How does a small binder hold on to a patch that is both acidic and greasy? The target here is a carrier domain-containing protein, and the site in question is mostly loop, running into a short stretch of helix. Aspartates and glutamates crowd it, with leucine, phenylalanine and valine set among them. Acids repel other acids and hold on to water, while the oily side chains would rather be covered. A binder has to answer both demands at once.

The binder is a nanobody, a single antibody domain that reaches its target mainly through three loops, CDR1, CDR2 and CDR3. Every structure and every outcome below comes from computation, and only experiments could confirm them. Residues are numbered straight along each chain, not by an antibody scheme.

Target: MSTLSNAANDPIRDYIVQEFLAGEDAEDLTDDFDLIESTVVNSLGLVRLISWISDTYGIPVDDIPLEPAAYRTLADIRDFVGRAAPAVA

Starting nanobody: QVQLVESGGGLVQAGGSLRLSCAASGRTFSKLLMGWFRQAPGKEREFVAAIRGRRGRTYYADSVKGRFTISRDNAKNTVYLQMNSLKPEDTAVYYCAAGLNIFLAGLSEEAYNYWGQGTQVTVSS

This is the structural model for those sequences.
């Protein structure tokens, strides 16, 4: 099942499941599922998601992409967060 | 974009059976929310059945539970509605619908992004 191993250490996935899904069938949420076209994350949801990412990972708002395409999939979100998050001192 | 083509409608005696098919084509469709709706003359279009998710979870309107079965063949990108024990009140145009948000149960029209043209089912008494 696609959901098993990622839940233990996957805050982005956990946030999406909790805030945008009814909690049902999270196993169908794959890393390449289109969150934008499906409208799982709509315009207002995107604002919430950006704010949460900024707060959670300490990424300055000026460094966060604002275009929906940057948030199309879990893979896309993890990729930009991995590049933009401040290094641990 | 998804294109939907229904088939299998027709005239049938009460108590009979029909199997509707809906072939989906277009871009990637491996996990769509698929549903059937129907509209009788002078009535609003109503939910009949839906199938969603990798496990093929199904949902049915109370009026058809036990008589209708929705299924799909993901390899053929096709969904089916087996209609048994048909009644005159099942007479309607049946529409196939597809939705991109597979996390919805699909009980209302708002869940669906693409619609077929419909196929007529007539059940004579």
């Amino acid at each position: 099942m696609s959901t098993l191993s990622n839940a233990a250490n996957d805050p982005i996935r956990d946030y999406i499941v909790q805030e945008f899904l009814a909690g049902e069938d999270a196993e169908d949420l794959t890393d390449d599922f289109d969150l934008i076209e499906s409208t799982v994350v709509n315009s207002l949801g995107l604002v919430r998601l950006i704010s949460w990412i900024s707060d959670t990972y300490g990424i300055p708002v000026d460094d966060i992409p604002l275009e929906p395409a940057a948030y199309r999939t879990l893979a896309d979100i993890r990729d930009f967060v991995g590049r933009a998050a401040p290094a641990v001192a | 974009q998804v294109q939907l083509v229904e088939s299998g409608g027709g005239l049938v005696q009460a108590g009979g059976s029909l199997r509707l098919s809906c072939a989906a084509s277009g871009r990637t469709f491996s996990k769509l929310l698929m549903g059937w709706f129907r509209q009788a003359p002078g009535k609003e279009r109503e939910f009949v059945a839906a199938i969603r998710g990798r496990r093929g979870r199904t949902y049915y309107a109370d009026s058809v539970k036990g008589r209708f079965t929705i299924s799909r063949d993901n390899a053929k990108n096709t969904v089916y509605l087996q209609m048994n024990s048909l009644k005159p009140e099942d007479t309607a145009v049946y529409y196939c619908a597809a939705g991109l948000n597979i996390f919805l149960a699909g009980l209302s029209e708002e869940a669906y992004n693409y619609w077929g043209q419909g196929t007529q089912v007539t059940v004579s008494s």

This starting design is the first current lead. The model cannot place it on the target with any confidence, so its contacts cannot be read.

What if tyrosine 59 to asparagine, in CDR2, joins leucine 100 to isoleucine and phenylalanine 103 to serine, both in CDR3?

Prediction: the variant ranks worse, and the current lead stays. Neither version has a reliable placement, so no contact can explain the result. In general terms, serine offers far less oily surface than phenylalanine, which may matter.

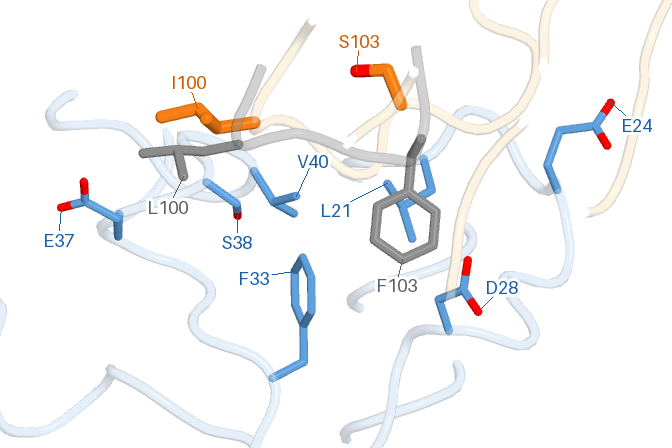
Phenylalanine 103 to serine and leucine 100 to isoleucine, with the old side chains in gray, the new ones in orange and target residues including Leu21, Phe33 and Val40 in blue. These views use one predicted model apiece and draw its polar contacts as dashes; the description keeps to bonds found in a majority of the models.

What do arginine 57 to glutamate in CDR2 and isoleucine 102 to tyrosine in CDR3 do together?

Prediction: this variant comes out behind, so the lead is unchanged. The placement is again too uncertain to read contacts before or after. One plausible reason is charge, since the first mutation swaps a positive side chain for a negative one against an acidic target.

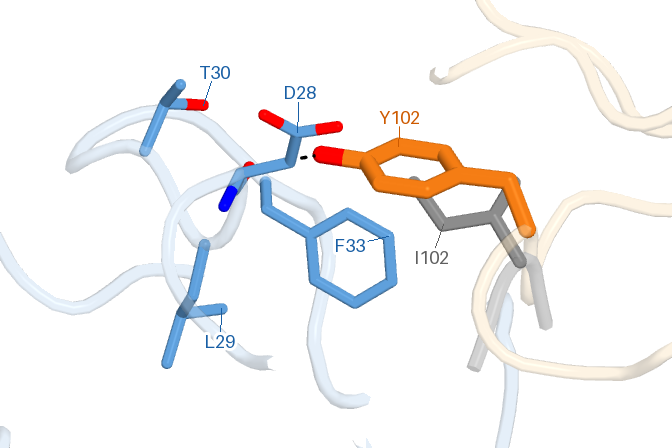
Isoleucine 102 to tyrosine, near target Asp28, Leu29, Thr30 and Phe33.

Can CDR3 take bulkier side chains, with leucine 100 to phenylalanine, asparagine 101 to glutamine and phenylalanine 103 to tryptophan?

Prediction: the trio is predicted to destabilize the complex, and the lead stands. All three residues lack a dependable position in both designs. Extra size may fit poorly here, but the contacts cannot show it.

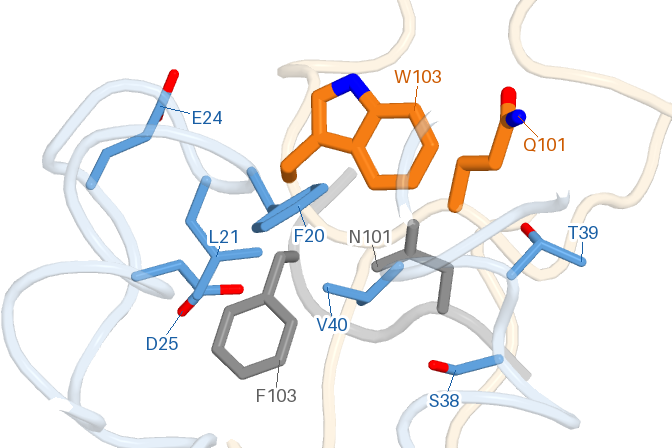
Phenylalanine 103 to tryptophan and asparagine 101 to glutamine, near target Leu21, Glu24, Ser38 and Val40.

What follows from lysine 31 to histidine in CDR1, arginine 54 to glutamate in CDR2 and asparagine 101 to leucine in CDR3?

Prediction: the variant ranks worse and is set aside. With no trustworthy pose on either side, the inference rests on charge alone: glutamate 54 puts a negative group where a positive one was, which an acidic surface would be expected to disfavor.

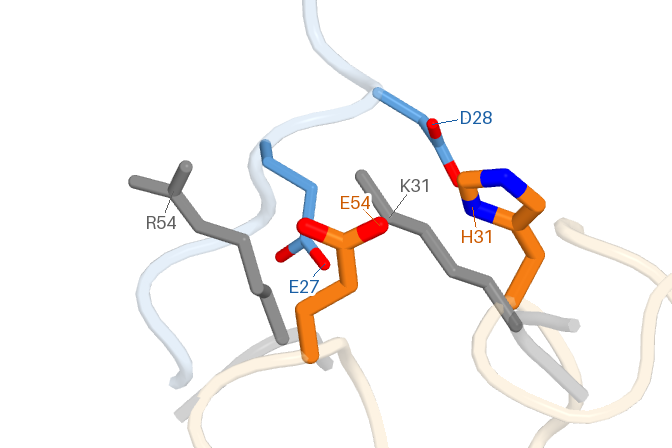
Arginine 54 to glutamate and lysine 31 to histidine, with the old binder laid onto the new pose, near target Glu27 and Asp28.

Does it help to trade arginine 52 to leucine and arginine 57 to asparagine in CDR2, along with phenylalanine 103 to tyrosine in CDR3?

Prediction: no, it comes out behind, and the starting design remains the lead. Contacts are unreadable in both versions. Two positive charges disappear at once, a likely handicap beside so many acids.

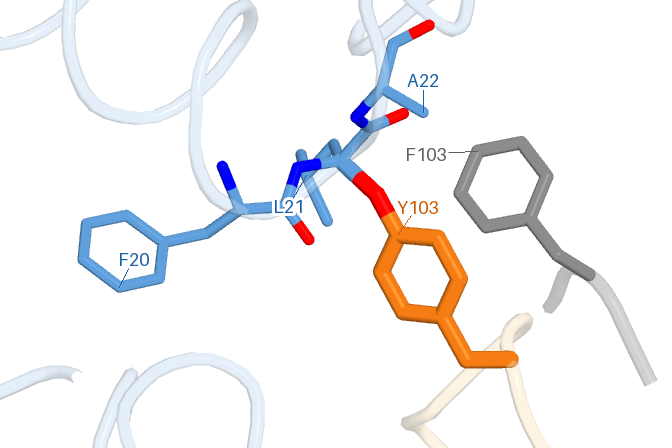
Phenylalanine 103 to tyrosine, with the old binder laid onto the new pose, near target Phe20, Leu21 and Ala22.

What about two conservative CDR2 changes, arginine 57 to lysine and tyrosine 59 to phenylalanine?

Prediction: the pair ranks better and becomes the current lead. The model now places the binder well enough to read its contacts, yet neither lysine 57 nor phenylalanine 59 holds a lasting one with the target. The contacts therefore leave the gain unexplained. What can be said is that the positive charge at 57 is kept.

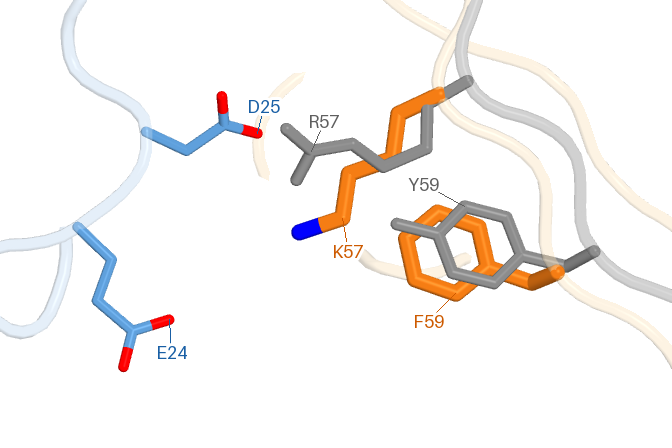
Arginine 57 to lysine and tyrosine 59 to phenylalanine, near target Glu24 and Asp25.

From that lead, what do arginine 52 to lysine in CDR2 and isoleucine 102 to valine and glutamate 110 to glycine in CDR3 bring?

Prediction: the variant is predicted to stabilize the complex, and it takes over as the lead. The contacts do not obviously say why. Arginine 52 had a salt bridge with target Asp25, and lysine 52 has no lasting partner. Valine 102 still rests against Asp28 but gives up Phe33. Residue 110 has no steady contact either way. Nearby, the binder's Phe103 gains Ala26 while its Asn101 loses Ser38. Losing a negative charge at 110 may help in general terms.

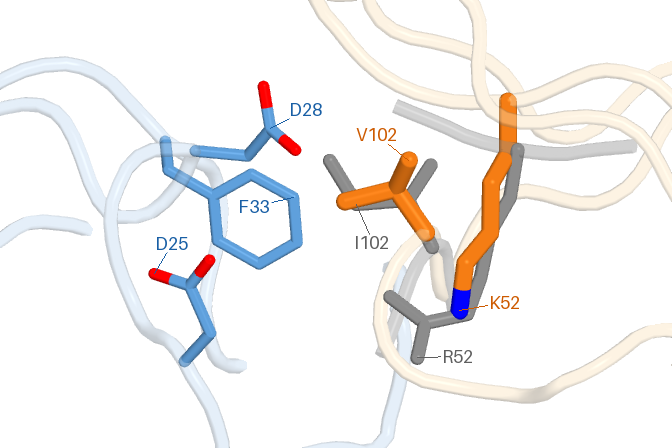
Isoleucine 102 to valine and arginine 52 to lysine, near target Asp25, Asp28 and Phe33.

Next, what if arginine 55 to lysine in CDR2 is paired with asparagine 101 to tyrosine in CDR3?

Prediction: the pair ranks far worse, so the lead holds. Arginine 55 had both a salt bridge and close packing with target Glu27, while asparagine 101 only grazed Ser38 and Val40. The variant has no dependable pose. Since lysine keeps the charge at 55, the much larger tyrosine is a reasonable suspect, though the two mutations are not separated.

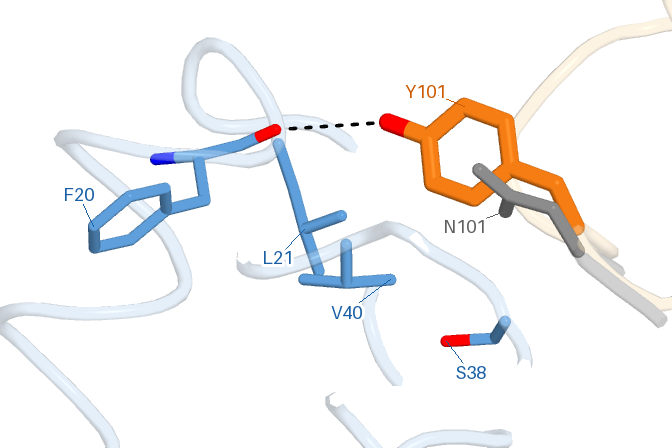
Asparagine 101 to tyrosine, near target Phe20, Leu21, Ser38 and Val40.

Could more polar reach help, through glycine 53 to lysine in CDR2 with leucine 100 to tyrosine and asparagine 101 to lysine in CDR3?

Prediction: this comes out far behind, and the lead is kept. Before the change, leucine 100 lies against target Glu37 and Ser38, with glycine 53 and asparagine 101 making only light contact with the site. Afterwards the pose is lost. Three larger side chains may simply crowd the interface, and added positive charge does not rescue it.

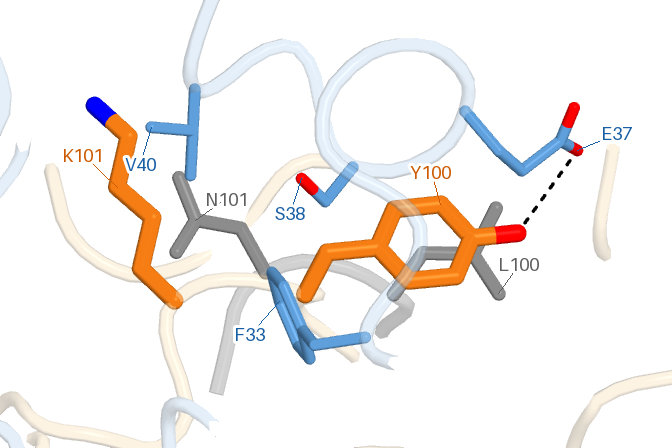
Leucine 100 to tyrosine and asparagine 101 to lysine, near target Phe33, Glu37, Ser38 and Val40.

What happens with phenylalanine 29 to valine in CDR1 and both arginine 54 to lysine and arginine 55 to lysine in CDR2?

Prediction: the variant ranks better and is the new current lead. Lysine 54 keeps its backbone hydrogen bond to target Asp28 and adds a salt bridge and packing with Glu27. Lysine 55 keeps Glu27 and also pairs with Asp25. The binder's Lys52 now reaches Glu24, and its Phe103 exchanges Ala26 for Glu24, while Lys31 lets go of Asp32. Residue 29 has no steady contact before or after. The likely reason for the gain is the fuller pairing of positive with negative charge.

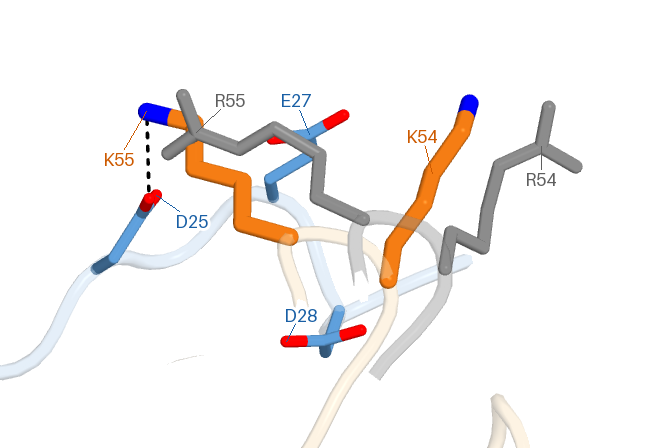
Arginine 55 to lysine and arginine 54 to lysine, near target Asp25, Glu27 and Asp28.

Does the lead tolerate threonine 28 to proline in CDR1 with valine 102 to proline and serine 108 to glutamate in CDR3?

Prediction: it ranks worse, and the lead is retained. Proline 102 keeps target Asp28 and even adds Phe33, while the binder's Phe103 trades Glu24 for Ala26. Residues 28 and 108 have no lasting contact in either design. These shifts do not account for the loss; proline's rigidity might.

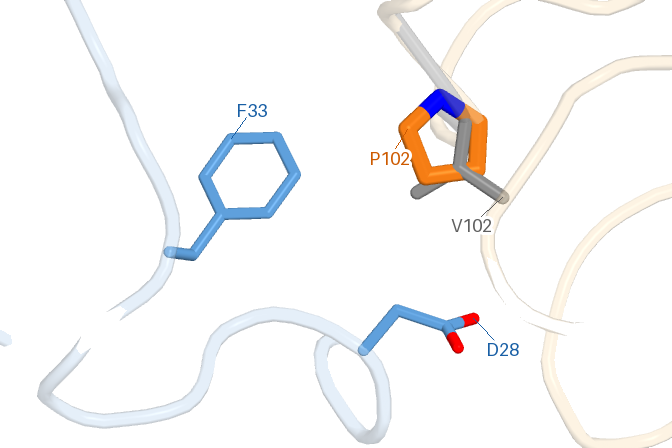
Valine 102 to proline, near target Asp28 and Phe33.

What if the positive side chains give way, with arginine 27 to asparagine in CDR1 and lysine 54 to tyrosine and lysine 55 to asparagine in CDR2?

Prediction: the variant is predicted to destabilize the complex strongly, and the lead stays. Arginine 27 loses its salt bridge with target Glu37. Tyrosine 54 keeps only the backbone hydrogen bond to Asp28, and asparagine 55 has a hydrogen bond to Glu27 in place of salt bridges with Asp25 and Glu27. The binder's Lys52 and Phe103 both lose Glu24, and Phe103 also loses Val40, though Lys31 regains Asp32. Lost positive charge is the natural inference.

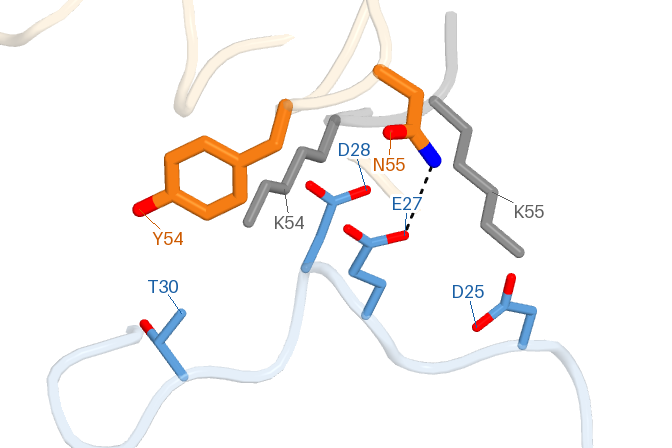
Lysine 54 to tyrosine and lysine 55 to asparagine, near target Asp25, Glu27, Asp28 and Thr30.

How does the lead respond to arginine 27 to glycine in CDR1 and phenylalanine 103 to histidine in CDR3?

Prediction: it ranks far worse, leaving the lead in place. Arginine 27 gives up its salt bridge with target Glu37. Phenylalanine 103 had been nestled among Leu21, Glu24, Asp28, Leu29, Phe33 and Val40, and the variant has no reliable pose. Losing a charge and an oily ring together probably hurts, but their shares are unknown.

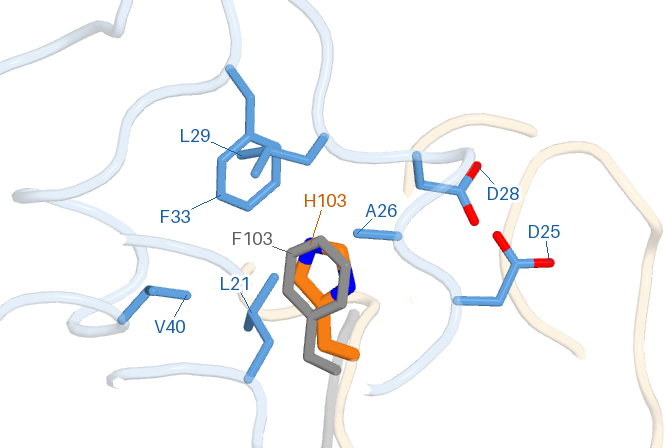
Phenylalanine 103 to histidine, near target Leu21, Asp28, Leu29, Phe33 and Val40.

What do glycine 53 to lysine in CDR2 and asparagine 101 to histidine and phenylalanine 103 to threonine in CDR3 do?

Prediction: the trio comes out far behind, and the lead is unchanged. Glycine 53 touches target Asp28 only lightly, asparagine 101 sits against Ser38 and Val40, and phenylalanine 103 fills its oily pocket. None of this survives in a readable pose. Threonine is much smaller than phenylalanine and may leave that pocket underfilled.

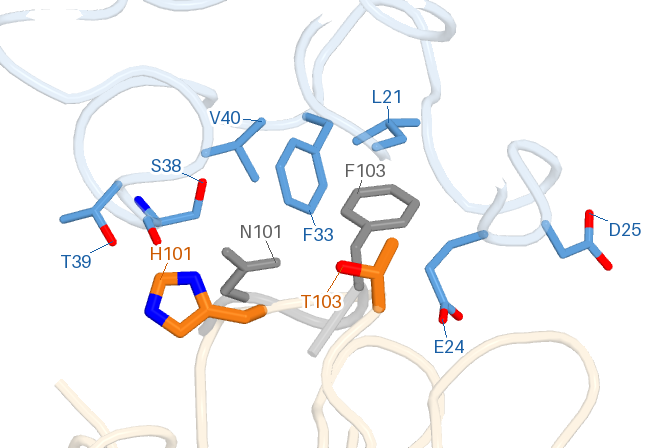
Phenylalanine 103 to threonine and asparagine 101 to histidine, with the variant laid onto the earlier design's pose, near target Leu21, Phe33, Ser38 and Val40.

And serine 30 to aspartate in CDR1, lysine 54 to asparagine in CDR2 and phenylalanine 103 to asparagine in CDR3?

Prediction: this variant ranks far worse, so it is dropped. Serine 30 only brushes target Asp28, but lysine 54 has its salt bridge with Glu27 and phenylalanine 103 its broad packing. The new pose is unreliable. An added acid, a lost positive charge and a polar replacement for an oily ring all run against the site's chemistry.

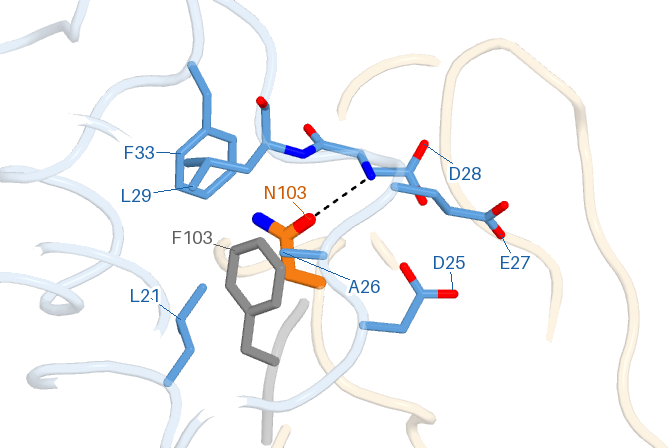
Phenylalanine 103 to asparagine, near target Leu21, Asp28, Leu29 and Phe33.

Is charge alone enough at 27, if arginine 27 to lysine in CDR1 comes with lysine 52 to alanine and glycine 53 to alanine in CDR2?

Prediction: the combination is predicted to destabilize the complex strongly, and the lead stands. Arginine 27 pairs with target Glu37 and lysine 52 with Glu24, while glycine 53 makes slight contact with Asp28; afterwards no trustworthy pose remains. Alanine 52 cannot form a salt bridge, a likely cost. Whether lysine 27 falls short on its own is left open.

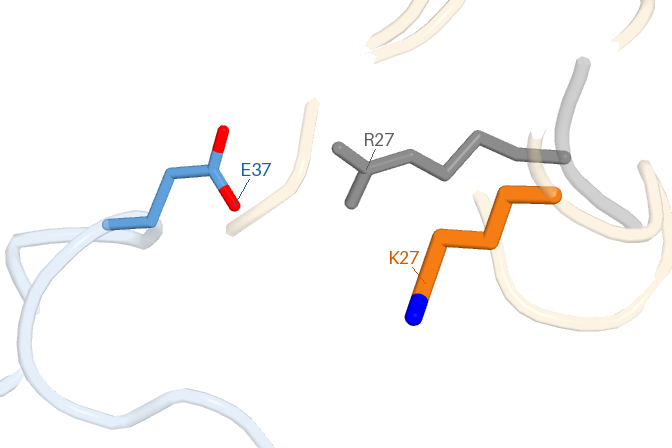
Arginine 27 to lysine, near target Glu37.

Can aromatic side chains stand in, with arginine 27 to histidine in CDR1, lysine 55 to tyrosine in CDR2 and valine 102 to tyrosine in CDR3?

Prediction: the variant ranks far worse, and the lead is kept. Histidine 27 makes only glancing contact with target Glu37. Tyrosine 55 still lies against Glu27 but has no salt bridge. Tyrosine 102 does gain a hydrogen bond to the backbone of Asp28 and packing with Phe33, and the binder's Lys31 regains Asp32. Meanwhile Lys52 loses Glu24 and Phe103 loses Val40. The new contacts seem not to repay the lost salt bridges.

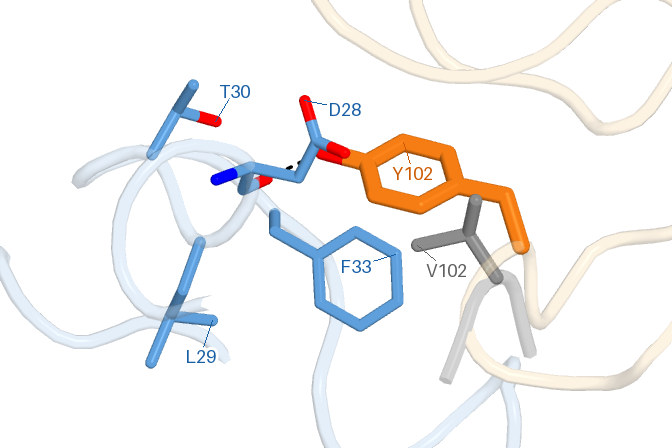
Valine 102 to tyrosine, near target Asp28, Leu29, Thr30 and Phe33.

The overall best is therefore the variant that brought in valine 29, lysine 54 and lysine 55, on top of the earlier accepted mutations. It ranks far better than the starting design, with moderate confidence in its modelled interface.

Final nanobody: QVQLVESGGGLVQAGGSLRLSCAASGRTVSKLLMGWFRQAPGKEREFVAAIKGKKGKTFYADSVKGRFTISRDNAKNTVYLQMNSLKPEDTAVYYCAAGLNVFLAGLSEGAYNYWGQGTQVTVSS

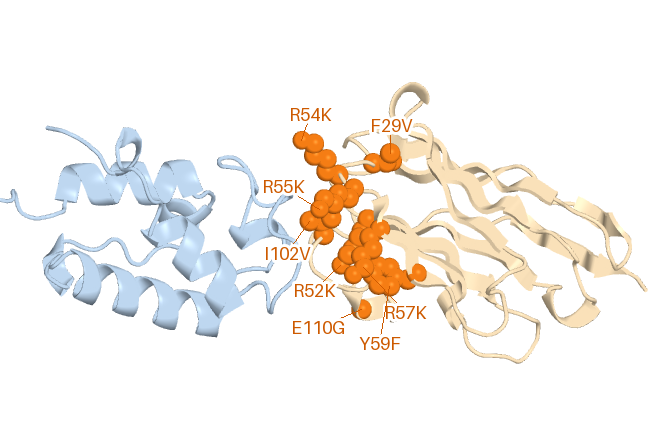
The whole final complex, with the target in pale blue, the nanobody in pale orange and the side chains that differ from the start as orange spheres.

What does this target want from a binder? The predictions favor two kinds of grip. The first is positive charge facing the acids: Arg27 toward target Glu37, Lys52 toward Glu24, Lys54 toward Glu27, and Lys55 toward Asp25 and Glu27. Variants that put neutral side chains at these positions all rank worse. Lysine also appears at 52, 54 and 55 in variants that rank better, although lysine 55 arriving with tyrosine 101 does not.

The second is a snug, oily contact from CDR3. Phe103 is its center, and serine, tryptophan, tyrosine, histidine, threonine and asparagine there all belong to variants that lose. Leu100 and Asn101 support it, and every replacement tried at either position sits in a losing variant. At 102, compact valine is favored over tyrosine or proline.

The predictions advise against adding acids to the binder, since each variant that does so falls behind, and against enlarging Gly53. Every variant carries at least two mutations, so these are patterns across combinations, not measured effects of single residues. The gains that came with changes at 57, 59, 29 and 110 have no direct contact to explain them.